Biochemist: This site is mostly loops, with nonpolar side chains lying among acids, amides and an arginine. A binder has to cover the greasy parts without stranding polar groups. What are we starting from?

Structural biologist: The target is a copper-binding protein of the plastocyanin/azurin family from Pseudonocardiaceae, and the design is a helical minibinder of 94 residues. All structures and outcomes here are computed rather than measured, so real binding may differ.

Biochemist: The target sequence is: MKWSTCVVAVAAGMTLSACSGQNTAEQTSAPTTPSTPPPATSGPPSPAGSEITVTETEYRITLPQTTLTPGAYTFTARNEGNAPHDLLIKGPGVDSARTEILPGGQESRVTVTLQPGEYELWCSVGNHRANGMETTITVG

The starting binder, our first baseline, is: DDLEREARRAFDYLYERQDYRNREADYYRFYNYFSYYFYRYYKYLKRNGDRRADRLEEYWYQFLNYVEYYYQQGDDRLFYRFYRYYRYFFRRID

Structure prediction before any mutation:
Amino acid sequence: MKWSTCVVAVAAGMTLSACSGQNTAEQTSAPTTPSTPPPATSGPPSPAGSEITVTETEYRITLPQTTLTPGAYTFTARNEGNAPHDLLIKGPGVDSARTEILPGGQESRVTVTLQPGEYELWCSVGNHRANGMETTITVG
Amino acid sequence: DDLEREARRAFDYLYERQDYRNREADYYRFYNYFSYYFYRYYKYLKRNGDRRADRLEEYWYQFLNYVEYYYQQGDDRLFYRFYRYYRYFFRRID
């Protein structure tokens, strides 16, 4: 039933109306689904003040370690997948650190100063976070 | 202009290669391929200090959300929707 009756009227208006219907130009508020269960991981502490490469694929964020010491870090988000991704980082003292959207094969850097506590890292593109594209790091 | 012509060529290329039995592969091919053109334009605007870069990025997020929504609904017209929205967003930026 679903795509059905309108499809039968296909020639009459489905596509071109749908083109007008992508009048999601009135895209006032796309339905957003804000549900994100965080995965829990931990690893050995990293030396402070270093560069961390964050690898992004569909739909995973992979770090060399998930336990860090406080200090300044440069996170290099590297999109090794085929879909566009970004990287957002939030936690104590870090509210709006992010990269731009990166197509596959691109990378970008964000520099933050980490305080003791937990930080969330995620991709905000589409529903990637809901598909599991998030992780945490522990700074202490 | 040049970006719109590149987008048209990309659409034609992807349209000829679509695999009606493998919607997931077509989805990712379009999703990433059009995003590459958004990315190039974004970088161009940023490099030139053009404040439209921020609005372009907002439209890029909206575009990706919209396309993903239609993909999840099983829409058979995915190629056409990608193309229409890509052109729509470029016109709105100007």
């Amino acid at each position: 039933m679903k795509w059905s009756t309108c499809v039968v009227a296909v020639a009459a208006g489905m596509t071109l109306s749908a083109c007008s219907g992508q009048n999601t130009a009135e895209q006032t508020s796309a339905p957003t689904t804000p549900s994100t269960p965080p995965p829990a991981t931990s690893g050995p502490p990293s030396p402070a003040g270093s560069e961390i490469t964050v690898t992004e694929t569909e739909y995973r964020i992979t770090l060399p370690q998930t336990t860090l010491t406080p200090g300044a870090y440069t996170f290099t988000a590297r999109n090794e997948g085929n879909a566009p991704h970004d990287l957002l980082i939030k936690g104590p003292g870090v509210d709006s650190a992010r990269t731009e959207i990166l197509p596959g094969g691109q990378e970008s850097r964000v520099t933050v100063t980490l305080q003791p506590g937990e930080y969330e890292l995620w991709c905000s593109v589409g529903n990637h976070r809901a598909n599991g594209m998030e992780t945490t790091i522990t700074v202490g | 202009d040049d970006l719109e012509r590149e987008a048209r060529r990309a659409f034609d290329y992807l349209y000829e290669r679509q695999d009606y039995r493998n919607r997931e592969a077509d989805y990712y091919r379009f999703y990433n391929y059009f995003s590459y053109y958004f990315y190039r334009y974004y970088k161009y605007l940023k490099r030139n200090g053009d404040r439209r870069a921020d609005r372009l990025e907002e439209y890029w997020y909206q575009f990706l959300n919209y396309v993903e929504y239609y993909y999840q609904q099983g829409d058979d017209r995915l190629f056409y929707r990608f193309y229409r929205y890509y052109r729509y967003f470029f016109r709105r930026i100007d």

How does it sit?

Structural biologist: Its second and third helices lie across the target's loops around Pro84, Ile101 and Val125. Each round swaps binder residues in the baseline, the best design so far, and is judged against it.

Biochemist: What does W60V/R84T do?

Structural biologist: It is predicted to diminish binding. Trp60, on the third helix, rests on the target's Ile101 and Pro103, while Arg84, on the fourth, has no stable contact. Valine may be too short, but the variant cannot be placed reliably, and neither swap can be singled out.

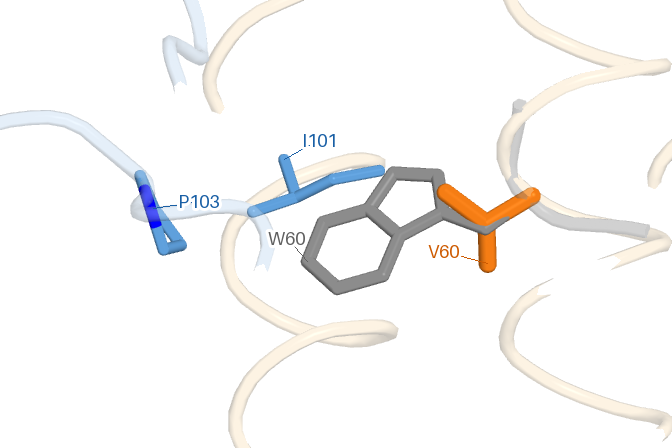
W60V overlaid on the earlier pose near target Ile101 and Pro103, with the old side chain gray, the new one orange and target residues blue. Each close-up shows one of several predicted models, with close polar atoms joined by dashes; only those that persist from model to model count as bonds in the text.

Biochemist: And W60F?

Structural biologist: Predicted binding is essentially unchanged. Phenylalanine keeps the target's Ile101 but loses Pro103. As the binder shifts, its Ser35 reaches Pro103 and its Phe38 reaches Ile101, perhaps compensating for the smaller ring. The baseline keeps tryptophan.

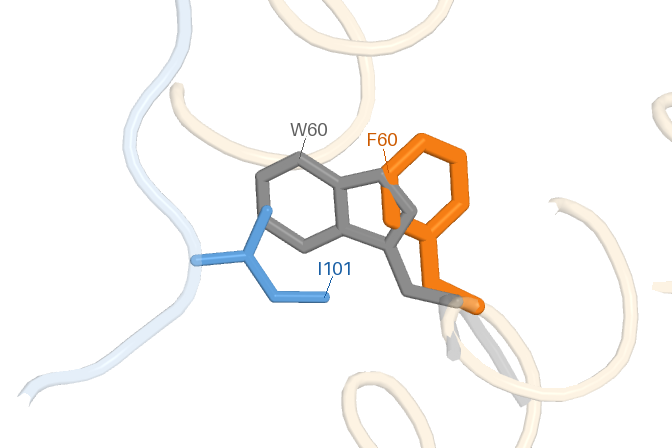
W60F beside target Ile101.

Biochemist: What about Y31L, on the second helix?

Structural biologist: That is predicted to boost binding greatly, and it becomes the baseline. Tyrosine touches the target's Ala83, Pro84 and His128, hydrogen bonding to the histidine. Leucine keeps only Ala83 and Pro84, but the binder resettles, bringing its Tyr28 against target Glu58 and Asn82, and its Ser35 against Pro103. A compact, branched side chain probably fits this small nonpolar patch well enough to outweigh the lost bond.

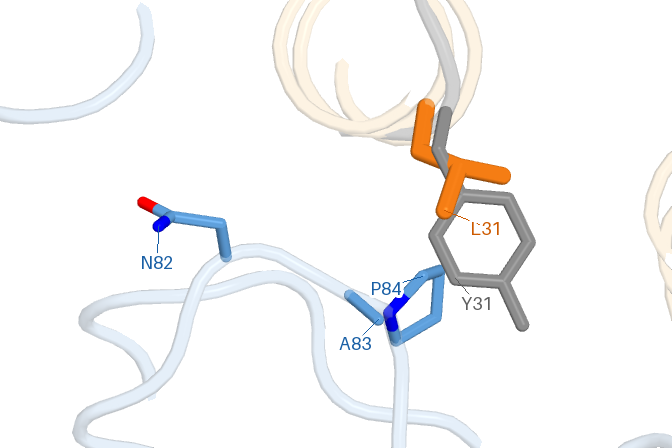
Y31L with target Asn82, Ala83 and Pro84.

Biochemist: How does Y61I fare?

Structural biologist: The prediction is that it diminishes binding. Tyr61, on the third helix, hydrogen bonds to the target's Asp86 and Arg98 and lies against Asp86, Ile101 and Val125. Isoleucine retains only Ile101, and neighbouring contacts loosen. This mixed surface seems to suit a ring tipped with a hydroxyl, which can both donate and accept hydrogen bonds.

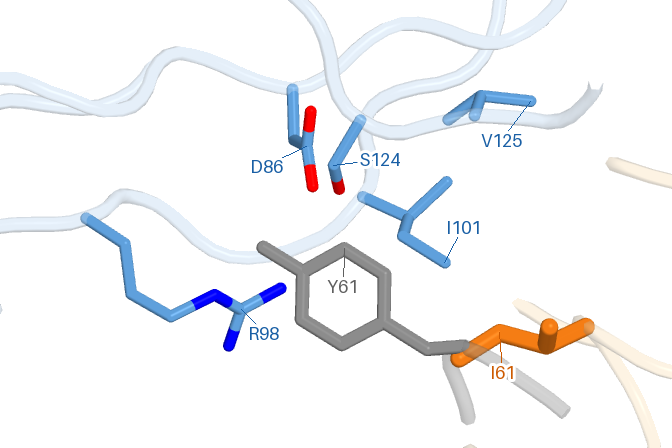
Y61I among target Asp86, Arg98, Ile101, Ser124 and Val125.

Biochemist: What comes of Y28M/D54E?

Structural biologist: Together they are predicted to boost binding, and both enter the baseline. On the second helix, Met28 keeps tyrosine's contacts with target Glu58 and Asn82 but gives up Ala83 and a hydrogen bond to Tyr59. Position 54 has no lasting contact with either acid. The pose adjusts, and binder Tyr15 meets target Trp3. Flexible methionine may settle more easily between the loops, but the credit belongs to the pair.

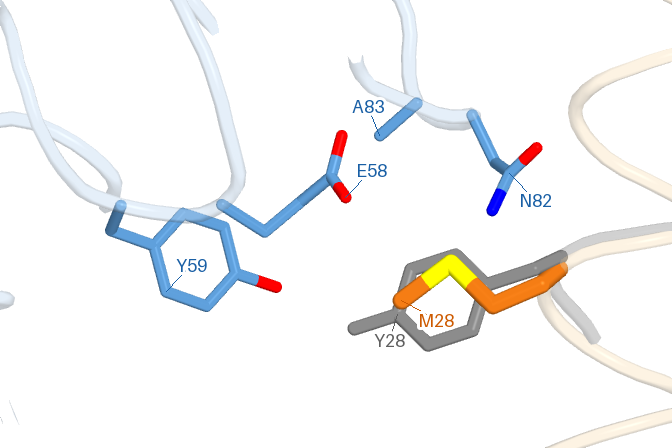
Y28M with target Glu58, Tyr59, Asn82 and Ala83.

Biochemist: And N32R?

Structural biologist: It is expected to diminish binding. Asn32 only grazes the target's Asn82, whereas arginine lies against it and hydrogen bonds to both it and the Gly81 backbone. However, the binder moves and its Trp60 leaves target Pro103. Exposed hydrogen bonds compete with water, so they may not repay that disturbance.

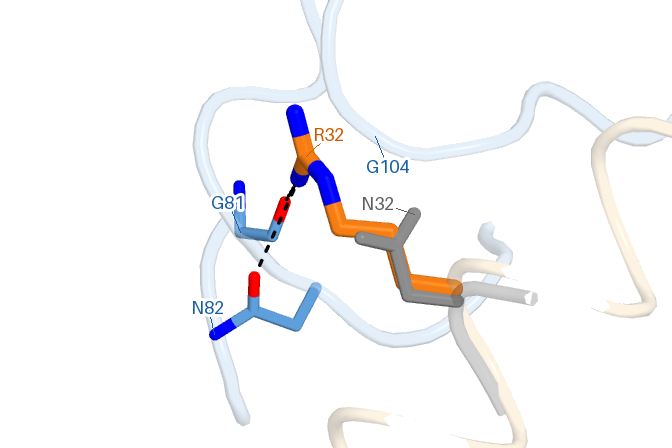
N32R near target Gly81, Asn82 and Gly104.

Biochemist: What happens with Y61E/Y71S?

Structural biologist: Predicted binding diminishes sharply, and no dependable pose emerges. Tyr71 has no regular target contact, whereas removing Tyr61 takes away the ring linking target Asp86, Arg98, Ile101 and Val125. A carboxylate near Asp86 could also be repelled, though the serine may share the blame.

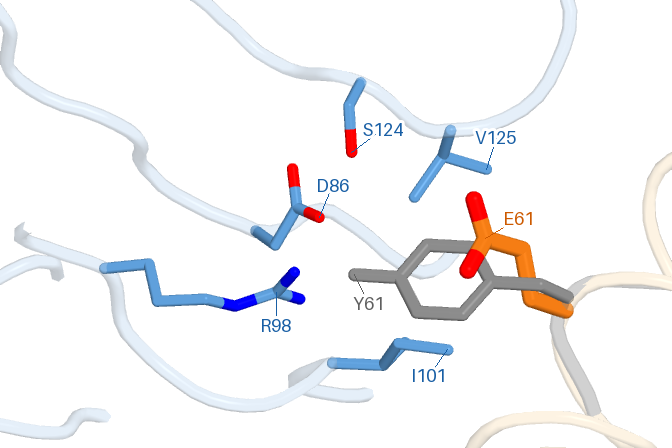
Y61E overlaid on the earlier pose, with target Asp86, Arg98, Ile101, Ser124 and Val125.

Biochemist: How about L31M/W60F?

Structural biologist: This pair is predicted to diminish binding. Met31 holds the target's Pro84 but loses Ala83, and Phe60 holds Ile101 but loses Pro103. Since W60F was neutral in the starting design, methionine is the likelier cause, although the baseline has changed since then.

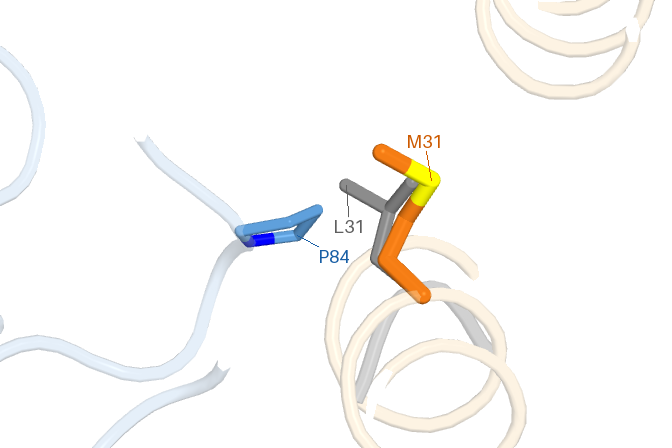
L31M beside target Pro84.

Biochemist: What does Q72E change?

Structural biologist: Predicted binding stays about level, so the swap is not kept. Gln72, on the third helix, has no consistent partner, and glutamate just brushes the target's Asn127. Binder Tyr39 gains a hydrogen bond to target Gln106, while binder Tyr15 leaves target Trp3, suggesting that the Trp3 contact is dispensable.

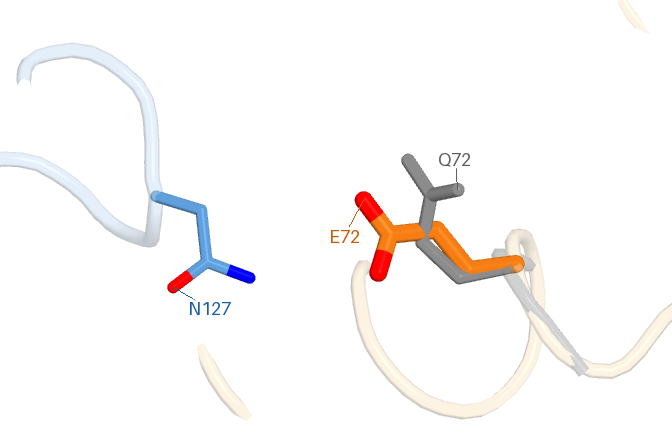
Q72E near target Asn127.

Biochemist: And L31M by itself?

Structural biologist: It is predicted to diminish binding severely. Methionine again touches the target's Pro84 without Ala83, and the binder adopts a different pose. Leucine outperforms both tyrosine and methionine, so its branched shape seems to matter beyond simple greasiness. The contacts do not explain why the loss is milder alongside W60F.

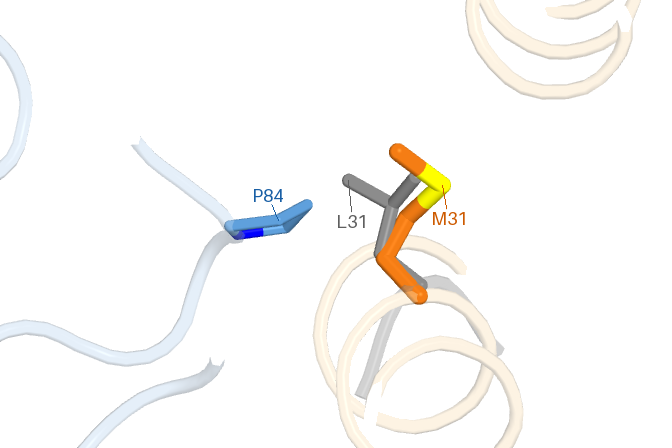
L31M, as a single swap, with target Pro84.

Biochemist: What is the result of E57Y?

Structural biologist: Binding is predicted to diminish steeply. Like Glu57 on the third helix, tyrosine lies against the target's Glu100 and Ile101 and hydrogen bonds to the Ile101 backbone. The differences lie nearby: binder Tyr61 trades its bond to target Asp86 for the Ser124 backbone, and binder Tyr42 leaves target Glu100. The bulky ring may displace its neighbours, despite a new salt bridge from binder Lys43 to Glu100.

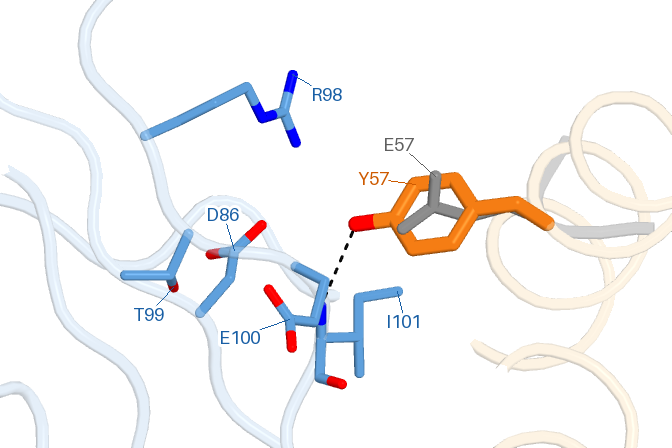
E57Y with target Asp86, Arg98, Thr99, Glu100 and Ile101.

Biochemist: Where does Y66E leave us?

Structural biologist: With binding predicted to diminish a great deal. Tyr66, on the third helix, packs against Met14 in the target's hydrophobic N-terminal stretch, and glutamate finds no steady partner. A charge is probably a poor replacement for a ring on such a greasy surface.

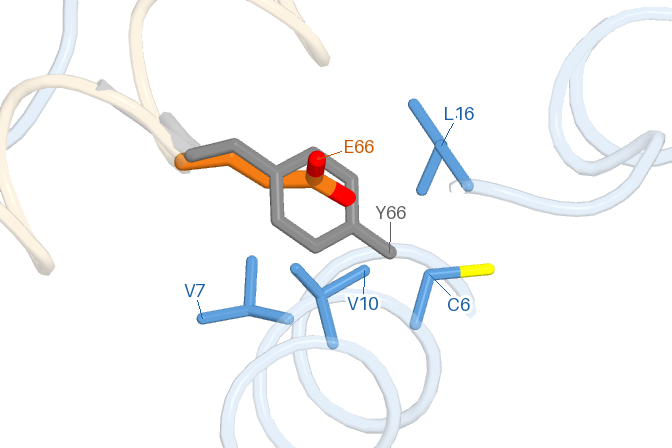
Y66E near target Cys6, Val7, Val10 and Leu16.

Biochemist: And F63Q, in the same helix?

Structural biologist: It is expected to diminish binding strongly. Neither side chain has a persistent target contact, yet binder Leu31 loses target Ala83 and binder Trp60 loses target Pro103. My inference is that phenylalanine supports the packing between the binder's helices, which holds those side chains in place.

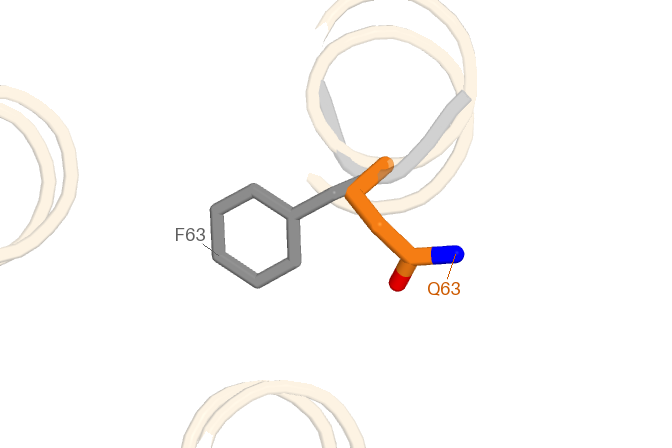
F63Q, with no target residue close enough to be drawn.

Biochemist: What about R81H, on the fourth helix?

Structural biologist: Predicted binding diminishes. Neither arginine nor histidine engages the target consistently. The pose shifts and binder Tyr15 leaves target Trp3, but that also happens with the neutral Q72E, so the contacts offer little explanation.

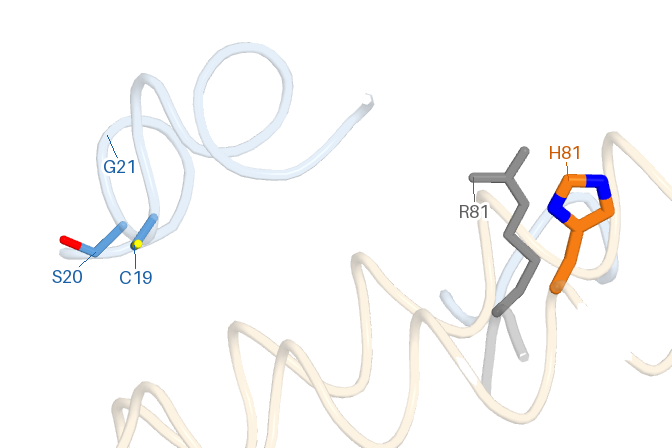
R81H near target Cys19, Ser20 and Gly21.

Biochemist: How does E57D turn out?

Structural biologist: It is predicted to diminish binding heavily. One carbon shorter, aspartate forms a salt bridge with the target's Arg98 but gives up glutamate's packing on Glu100 and Ile101 and its backbone hydrogen bond. Binder Leu31 and Trp60 also lose target Ala83 and Pro103, respectively. Taken with the tyrosine result, this suggests that the position needs reach without bulk, and that charge alone is insufficient.

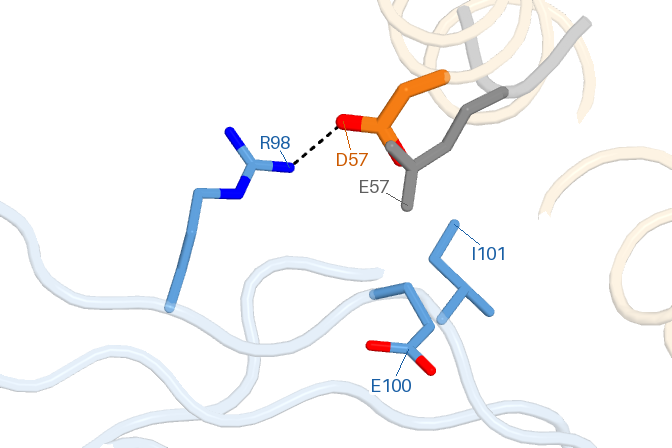
E57D with target Arg98, Glu100 and Ile101.

Biochemist: And N32R/Y36N?

Structural biologist: The combination is predicted to diminish binding. Arg32 again bonds to the target's Gly81 backbone and Asn82, now also touching Gly104. Tyr36 has no firm contact in this baseline, and asparagine merely skims target Pro103. As with N32R alone, extra hydrogen bonds bring no net benefit.

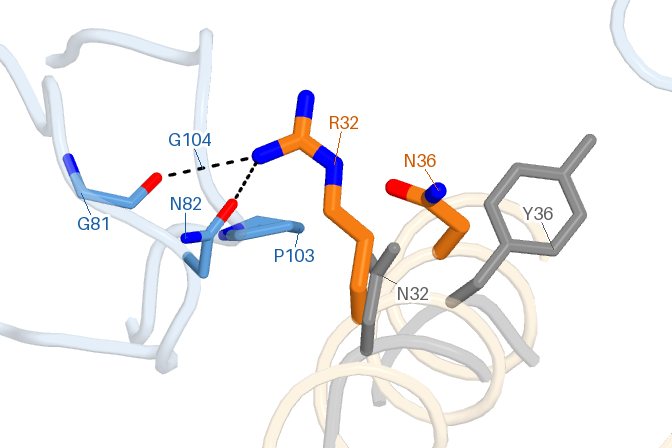
N32R and Y36N with target Gly81, Asn82, Pro103 and Gly104.

Biochemist: What does R23K do?

Structural biologist: It is expected to diminish binding, although the charge is preserved. Neither residue at this second-helix position holds on to the target. Binder Asn65 gains a bond to the target's Gly126 backbone and binder Tyr15 loses target Trp3, which leaves the cause unclear.

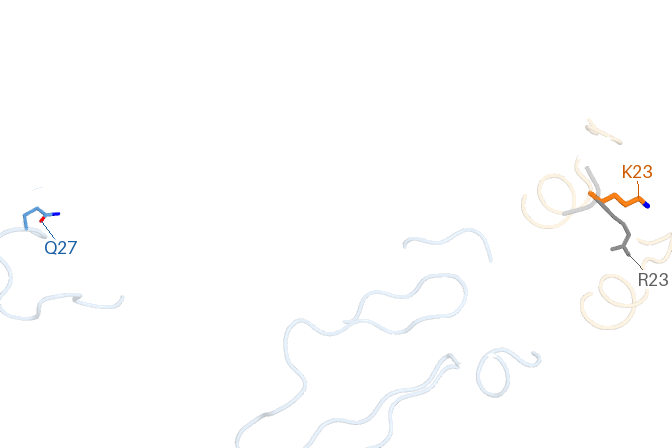
R23K near target Gln27.

Biochemist: What about E57Y/Q72E?

Structural biologist: Together they are predicted to diminish binding, in a different pose. Tyr57 keeps glutamate's contacts with the target's Glu100 and Ile101, and Glu72 hydrogen bonds to target Asn127, which glutamine does not. The loss is smaller than with E57Y alone, so Glu72 may soften it, but the baseline stands.

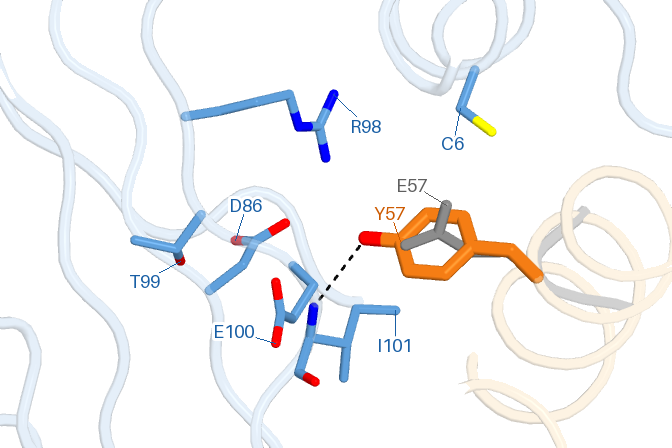
E57Y with target Cys6, Asp86, Arg98, Thr99, Glu100 and Ile101.

Biochemist: And Y61E/Y80L?

Structural biologist: Predicted binding diminishes drastically. Glu61 makes only glancing contact with the target's Ile101 and Ser124, the bonds to Asp86 and Arg98 disappear, and binder Leu64 leaves target Val125. Position 80 has no steady contact before or after. Its contribution is unresolved, but every variant lacking Tyr61 fares worse.

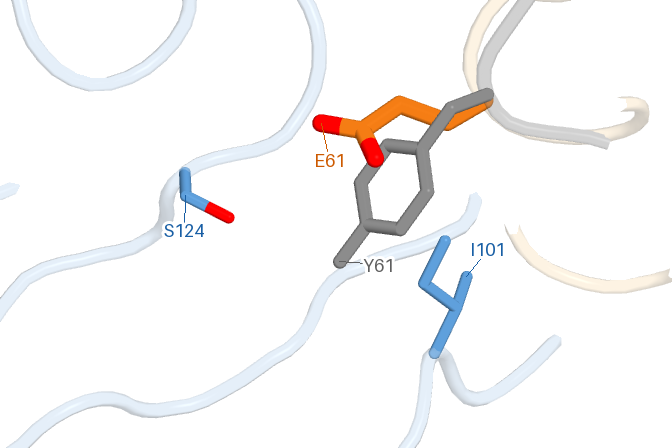
Y61E near target Ile101 and Ser124.

Biochemist: Which design comes out best overall?

Structural biologist: The one carrying Y28M/Y31L/D54E. It is predicted to bind far better than the start, and its interface is modelled with confidence. Its sequence is: DDLEREARRAFDYLYERQDYRNREADYMRFLNYFSYYFYRYYKYLKRNGDRRAERLEEYWYQFLNYVEYYYQQGDDRLFYRFYRYYRYFFRRID

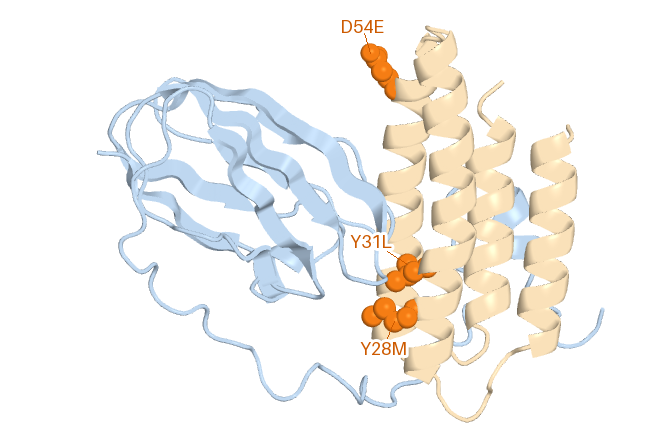
The final complex, with the target pale blue, the binder pale orange and side chains that differ from the start as orange spheres.

Biochemist: So what does this target want from a binder?

Structural biologist: The predictions favor nonpolar packing with a few well-placed hydrogen bonds. On the binder's second helix, that means leucine at 31 against the target's Ala83 and Pro84. Methionine at 28 beside target Glu58 and Asn82 is favored too, though only seen together with Glu54.

On the third helix, they favor tyrosine at 61 to link target Asp86 and Arg98 while covering Ile101 and Val125, and glutamate at 57 to reach the Ile101 backbone. Position 60 suits an aromatic ring over Ile101, with binder Leu64 packing nearby. Binder Tyr66 covers target Met14, along with binder Tyr88 and Phe89, and Phe63 probably braces the fold.

They disfavor tyrosine or methionine at 31, arginine at 32, a shorter or bulkier residue at 57, any of the tested replacements at 61, and polar swaps at 63 or 66. Above all, they argue against gaining a hydrogen bond or salt bridge at the expense of the packing around it.